Reworking an antibody against a coil-containing protein from Pseudodesulfovibrio

The target, a coil-containing protein from Pseudodesulfovibrio, had this sequence: MNENAKIRELEAQVKRLQKDCAEAYQAFGHLSYYFDDDECKDCEKILDNLAAAANGDPRPHDDLHPWPRGKLTYVPDDEE

The starting antibody Fv, numbered sequentially along its heavy (H:) and light (L:) chains, was: VH: QVQLQQPGAELVKPGASVKLSCKASGYDSPYYKIHWVKQRPGHGLEWIGEIDMYIGIKNYNEKIQKKATLTADKSSSTAFMQLSSLTSEDSAVYYCARHVFFRSRPVWGAGTTVTVSS VL: DILLTQSPAILSVSPGERVSFSCRASQSVDSFLHWYQQRTNGSPRLLIKYASKLISGIPSRFSGSGSGTDFTLSINSVESEDIANYYCQQSYSRTITFGSGTKLEIK

Predicted structure:
Amino acid sequence: MNENAKIRELEAQVKRLQKDCAEAYQAFGHLSYYFDDDECKDCEKILDNLAAAANGDPRPHDDLHPWPRGKLTYVPDDEE
Amino acid sequence: QVQLQQPGAELVKPGASVKLSCKASGYDSPYYKIHWVKQRPGHGLEWIGEIDMYIGIKNYNEKIQKKATLTADKSSSTAFMQLSSLTSEDSAVYYCARHVFFRSRPVWGAGTTVTVSS
Amino acid sequence: DILLTQSPAILSVSPGERVSFSCRASQSVDSFLHWYQQRTNGSPRLLIKYASKLISGIPSRFSGSGSGTDFTLSINSVESEDIANYYCQQSYSRTITFGSGTKLEIK
């Protein structure tokens, strides 16, 4: 009983994450219309990984590098 | 090399429906979109919509969404566009084009000429 | 929808002349404006991406410029194989639109 309820909860979480990956794939894919297409060499591989994740498929690319266009720097606010 | 195969011509009667195909061959990626574009004689190019061949998400030109229905058969790498309730305004060449995000050059089919004849 | 207006509808020039094609957008599309060539009975062929980026394999006599709402495609020395219709296309919005087209004729 607890295991079946946990399985249903995990399945719902997976479905939600798959939807998030599909939405991220479409949003990031559309960003290619706003950039020069030679500015992010790994962007196609990142999109492929998101598409595969959206369908629950194995990850096609394990050899990604951080993309060279700008960096998002997170500065944690430990004092809150 | 990637190629898109479209039938050359379709002759149909007013009020009927037609289902146009676009078969991709020579794959280099399963992660792509197929766009559909209409061109009436003496007119420019009109974007109909797109379908993602891997995840199945579709986007339509709002002005024509009720005319066209996009589907795909992933196992045969074939995209389809069904046009319903045909009129003479639907007589046109219909192109498909393959687009992979972040790639410079789309691949275009040769187009299907649809003739709606009363 | 973003309207793309091309002018003139027909350009008639002699071989070797410079020609320019104009495309005006109804609102800014930044640099997300692309140029296509379509010969009679042919499929569209991408020439210029992102206003000014020449596609590999396209002759260097083709060039593009502009941003925002006003864009220009130029051929600095027209050749007979350049007889075609030319269309601009924007990808700034989700709804892709094409320009009205300009036909190039050689005298």

All structures and binding effects here came from computation rather than measurement.

The first candidate, H:Tyr54His in CDR-H2, scored level with the start. The tyrosine had rested against the target's Ala51, Ala52 and Asn55, hydrogen bonding to Asp57 and, through its backbone, to Asn55. The smaller histidine lay against Tyr25 instead as the antibody shifted, apparently an even trade. The starting design stayed.

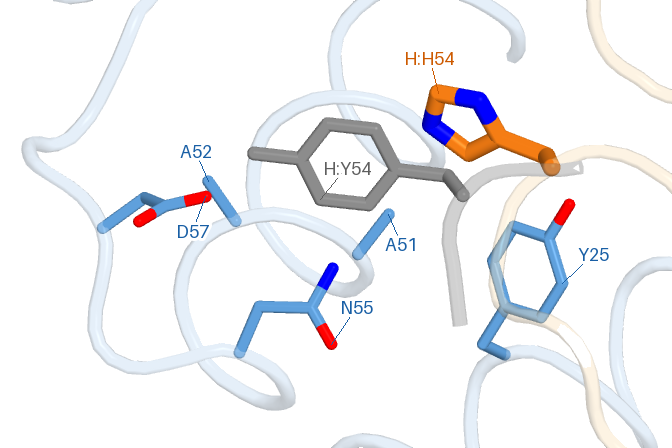
H:Tyr54His near Tyr25, Ala51 and Asn55, with the old side chain gray, the new one orange and target residues blue. Here and below, any dashes link polar atoms that lie close in one sampled model; only those that persist from model to model count as bonds in the text.

Combining H:Tyr54Pro and H:Ile57Gly in CDR-H2 with H:Arg103Tyr in CDR-H3 gave a poorer predicted binder. The substitutions removed the tyrosine beside Asn55, an isoleucine touching Gln26 and an arginine paired with Glu44. Proline and glycine also alter how a loop can bend. No reliable pose emerged, and no single substitution could be blamed.

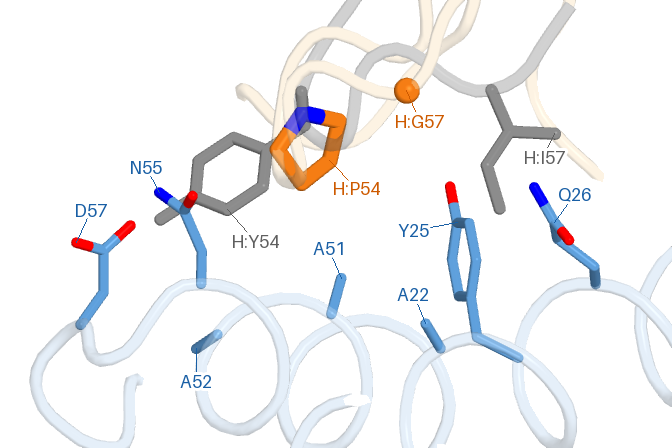
H:Tyr54Pro and H:Ile57Gly with target residues including Tyr25, Gln26 and Asn55.

H:His99Leu, in CDR-H3, was predicted to destabilize the complex. The histidine had both leaned on the target's Tyr33 and hydrogen bonded to it. Leucine has no polar group in its side chain, which may have mattered, although the model could not place this candidate with confidence.

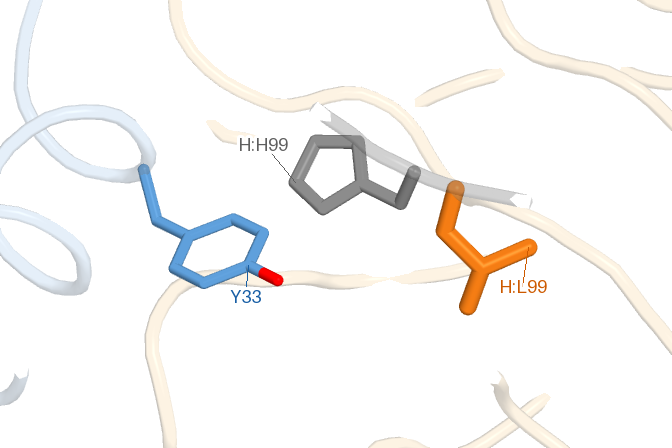
H:His99Leu beside Tyr33, overlaid on the earlier pose.

Next came H:Arg103Tyr with L:Tyr50Phe in CDR-L2 and L:Ser93Tyr in CDR-L3, and the predicted effect was negative. The candidate gave up the salt bridge to Glu44 and the L:Tyr50 hydroxyl that bonded to the backbone of Ser32 and Phe35. It also added bulk where serine had only grazed the target's His30. With the pose uncertain, the cause remained open.

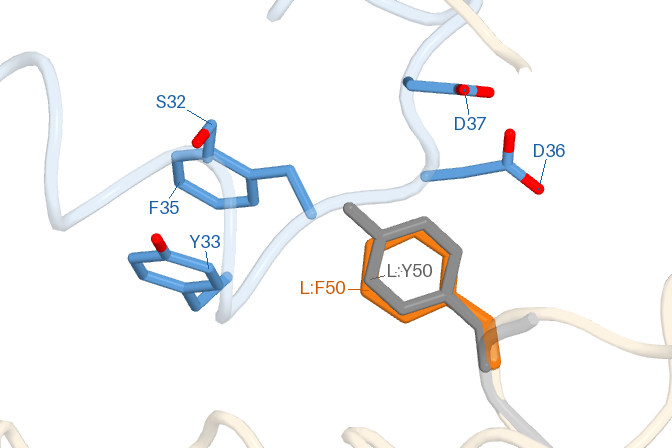
L:Tyr50Phe near Ser32, Tyr33 and Phe35, overlaid on the earlier pose.

H:Pro30Arg and H:Tyr31His in CDR-H1, together with L:Tyr50Phe, scored above the start. Proline had made no lasting contact, whereas arginine formed a salt bridge with the target's Asp48. H:Tyr31 had simply lain against Asp48 and Ala51, but histidine hydrogen bonded to Tyr25 and Asp48 and nestled against Glu44 and Leu47. L:Phe50 lost the hydroxyl's bonds and settled against Tyr34 and Phe35.

The antibody shifted too, gaining a hydrogen bond from H:Ser29 to Glu44 and losing the one from the H:Tyr54 backbone to Asn55. A positive charge and hydrogen bond donors plausibly suited this acidic stretch of helix, though the credit belonged to the substitutions as a group. All three were kept in the best design so far.

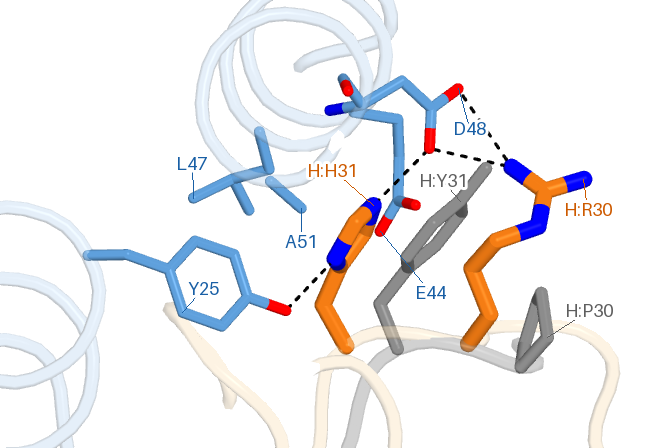
H:Tyr31His and H:Pro30Arg near Tyr25, Glu44 and Asp48, with the old antibody overlaid on the new pose.

A candidate with H:Pro106Val in CDR-H3, the reversion L:Phe50Tyr and L:Arg94Pro in CDR-L3 scored below the best design so far. Valine lost the proline's contact with the target's Tyr34, and the restored tyrosine kept Tyr34 but let go of Phe35. L:Pro94 lacked even the arginine's faint touch on His30. Thinner packing around the target's aromatic rings was a plausible cause.

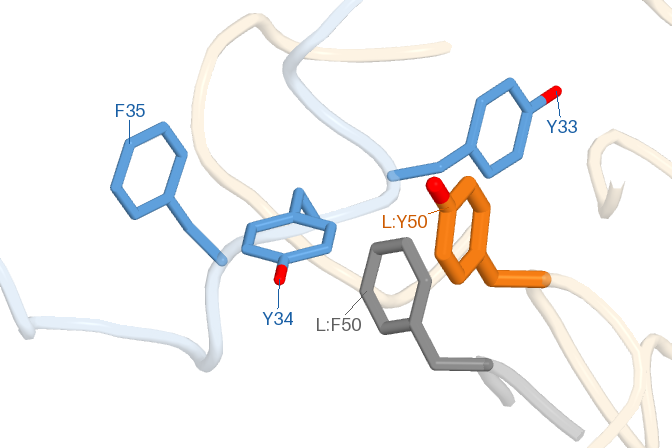
L:Phe50Tyr beside Tyr33, Tyr34 and Phe35.

The predicted effect of H:Ile55Arg, in CDR-H2, was negative. Isoleucine had covered the target's Ala22, Tyr25, Gln26 and Ala51. Arginine kept Tyr25 and Ala51 while reaching Leu47 and forming salt bridges with Glu44 and Asp48. Meanwhile H:Ser29 lost its bond to Glu44, H:Arg30 its bridge to Asp48 and H:His31 its bond to Tyr25. The new charge seemed to compete for partners that CDR-H1 already held.

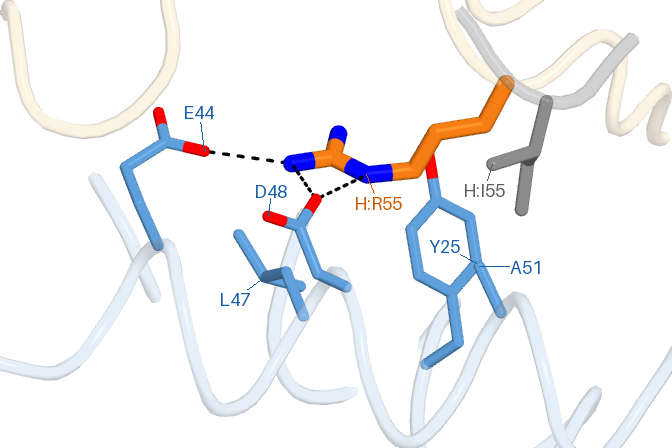
H:Ile55Arg near Tyr25, Glu44 and Asp48, with the old antibody overlaid on the new pose.

H:Arg30Gly and H:His31Tyr, joined by L:Lys49Gln in the framework, made a far poorer predicted binder. They replaced both CDR-H1 side chains that held Asp48, along with a lysine that lay against Tyr34 and bonded to its backbone. The model found no convincing pose. The result fitted an important role for CDR-H1, but the lysine could have contributed.

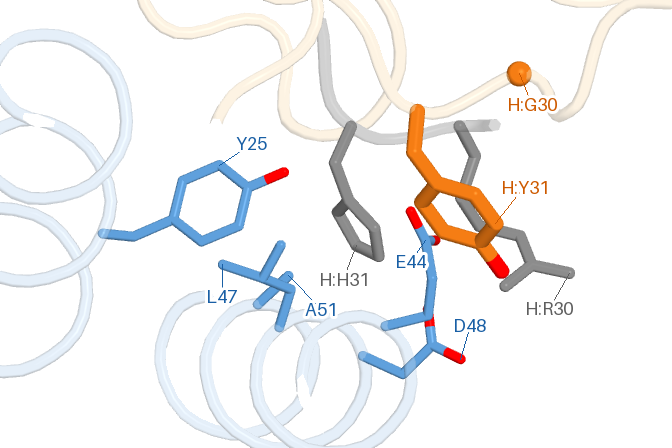
H:His31Tyr and H:Arg30Gly near Tyr25 and Asp48, overlaid on the earlier pose.

H:Phe101Tyr, in CDR-H3, left the prediction essentially unchanged. Phenylalanine had sat against the target's Tyr25, Gly29 and Leu47, where glycine's lack of a side chain leaves room for a ring. Tyrosine kept those contacts and added Phe28, while elsewhere some contacts formed and others broke. The hydroxyl appeared tolerable, but phenylalanine stayed.

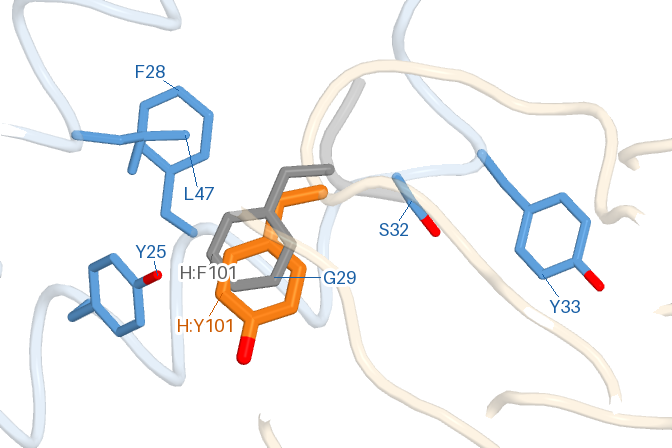
H:Phe101Tyr among Tyr25, Phe28, Gly29 and Leu47.

At the same position, H:Phe101Asp was predicted to destabilize the complex severely. No dependable pose was found. Aspartate offered a short, charged side chain to the largely nonpolar patch of Tyr25, Gly29 and Leu47. Since both aromatic residues had fitted, the likely costs were the lost ring and a negative charge poorly exposed to water.

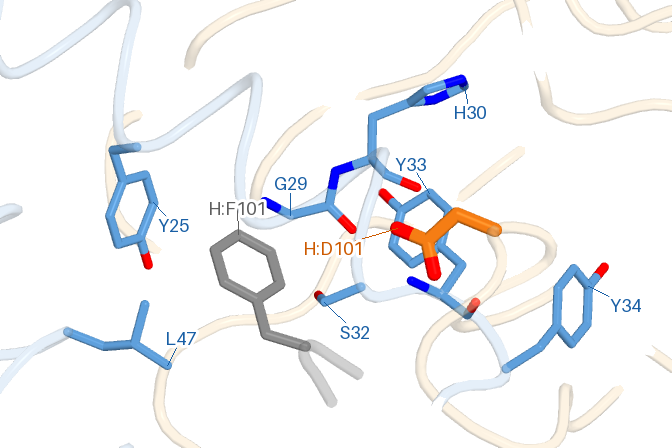
H:Phe101Asp near Tyr25, Gly29 and Leu47, overlaid on the earlier pose.

With H:Asn59His in CDR-H2, H:Arg103Tyr and L:Phe50Trp, the predicted effect was neutral. Histidine lost the asparagine's marginal contact with Gln26. H:Arg103, which by now bonded backbone to backbone with Tyr34 and Phe35, gave way to a tyrosine that only brushed that region. Tryptophan preserved the packing on Tyr34 and Phe35 and added a hydrogen bond to the Tyr34 backbone. Gains and losses may have cancelled, and none of the substitutions was kept.

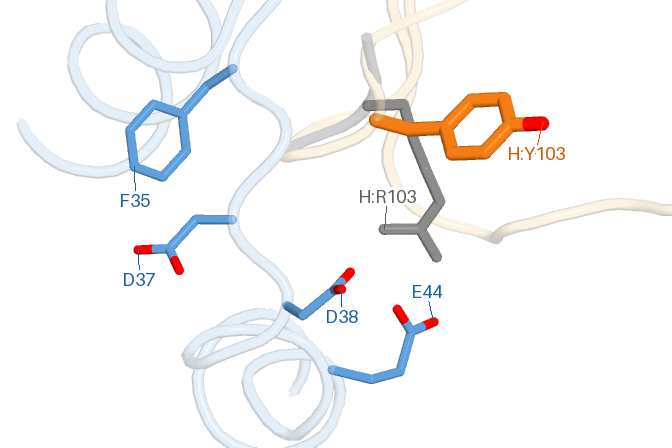
H:Arg103Tyr near Phe35, Asp37 and Glu44.

H:Tyr54Val was predicted to stabilize the complex. In the best design so far, this tyrosine had been left resting only on the target's Ala51. Valine gave that up but restored the backbone hydrogen bond to Asn55, while H:His31 lost its bond to the Asp48 backbone. A compact, branched side chain may have let the loop approach the helix more comfortably. Being smaller was probably not the whole story, since histidine had brought no gain in the starting design. The valine was carried forward.

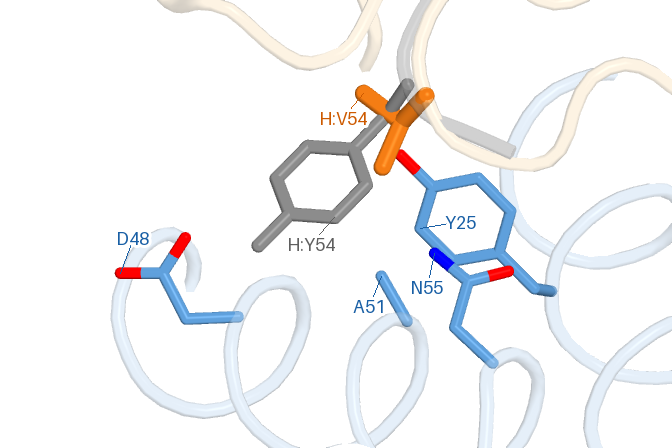
H:Tyr54Val near Ala51 and Asn55.

The combination of H:Phe102Ile in CDR-H3 with L:Arg94Tyr and L:Ile96Val in CDR-L3 scored below the best design so far. Phenylalanine had fitted among the target's Phe28, Ser32, Asp37, Cys43 and Leu47, with its backbone bonded to Ser32. Isoleucine merely skimmed the area. At the target's His30, L:Tyr94 gained packing while L:Val96 lost it. The missing ring was the natural suspect, though it was never tested alone.

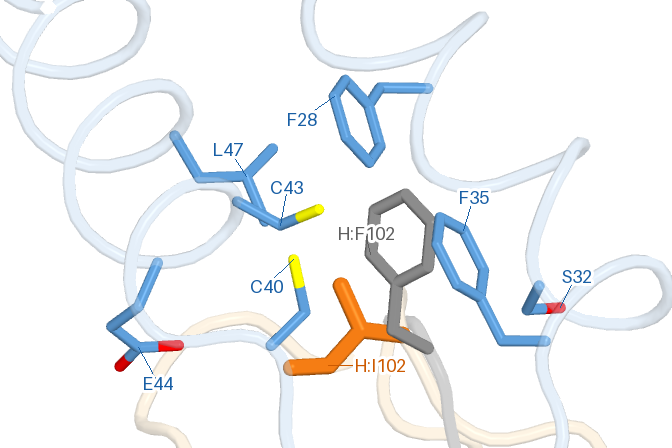
H:Phe102Ile among Phe28, Ser32, Cys43 and Leu47.

H:His99Arg produced a better predicted binder. By this stage the histidine lay against Tyr33 and Tyr34 without a hydrogen bond. Arginine kept the packing on Tyr33 and added a bond to it through its own backbone. Nearby, H:Ser104 gained hydrogen bonds to Asp37, although H:His35 lost its bond to Tyr33 and contacts with Gln26 changed. Given the earlier result with leucine, this site seemed to favor a polar side chain able to lie against a ring. The arginine joined the best design so far.

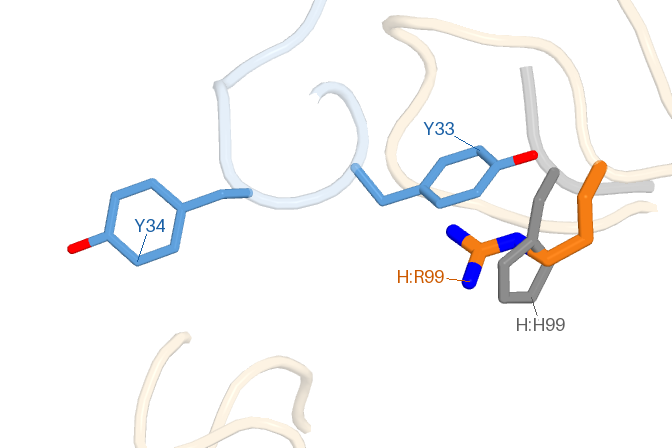
H:His99Arg beside Tyr33 and Tyr34.

L:Tyr92Phe, in CDR-L3, scored neither above nor below the best design so far. Neither side chain made sustained contact with the target, so the hydroxyl probably had little to contribute. L:Phe32 picked up a contact with the target's His30 without any evident benefit, and the tyrosine stayed.

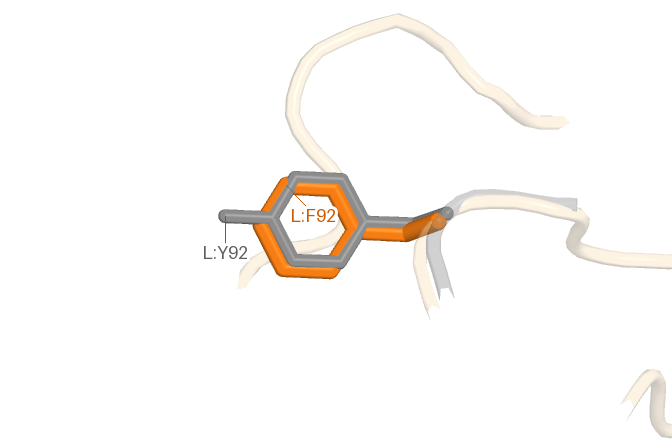
L:Tyr92Phe, with no target residue close enough to be drawn.

The best design overall therefore carried H:Pro30Arg, H:Tyr31His, H:Tyr54Val, H:His99Arg and L:Tyr50Phe. It was a far better predicted binder than the start, although its modelled interface was only moderately confident.

Its sequence was: VH: QVQLQQPGAELVKPGASVKLSCKASGYDSRHYKIHWVKQRPGHGLEWIGEIDMVIGIKNYNEKIQKKATLTADKSSSTAFMQLSSLTSEDSAVYYCARRVFFRSRPVWGAGTTVTVSS VL: DILLTQSPAILSVSPGERVSFSCRASQSVDSFLHWYQQRTNGSPRLLIKFASKLISGIPSRFSGSGSGTDFTLSINSVESEDIANYYCQQSYSRTITFGSGTKLEIK

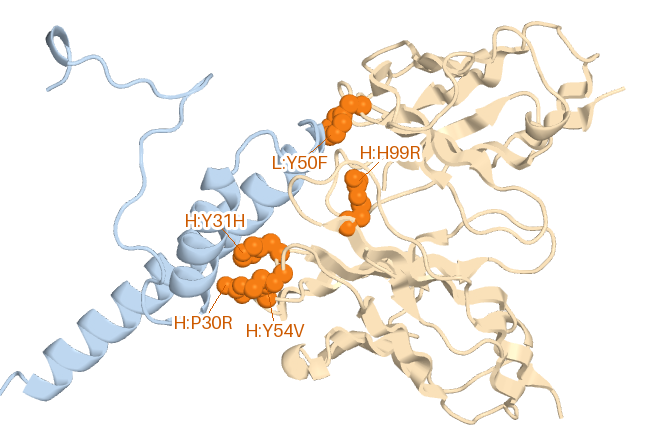
The final complex, with the target pale blue, the antibody pale orange and side chains that differed from the start as orange spheres.

Against this target, the predictions favored aromatic rings at the center of the interface. H:Phe101 covered Tyr25, Gly29 and Leu47, where tyrosine also served, and H:Phe102 sat among Phe28, Ser32, Cys43 and Leu47. Beside them, the target's Glu44 and Asp48 suited the polar and positive side chains of H:Ser29, H:Arg30 and H:His31. CDR-H2 did best with nonpolar, branched residues: H:Ile55 over Ala22, Tyr25 and Ala51, and H:Val54 with its backbone bonded to Asn55. Around Tyr33 and Tyr34, the preferred design used H:Arg99 and an aromatic ring at L:50, with L:Lys49 bonding to the target's backbone and H:Ser104 to Asp37.

The predictions argued against aspartate at H:101, leucine at H:99 and an arginine at H:55 competing for acids already engaged. More tentatively, because the evidence came from combined substitutions, they discouraged removing the ring at H:102 or the side chains that held Asp48.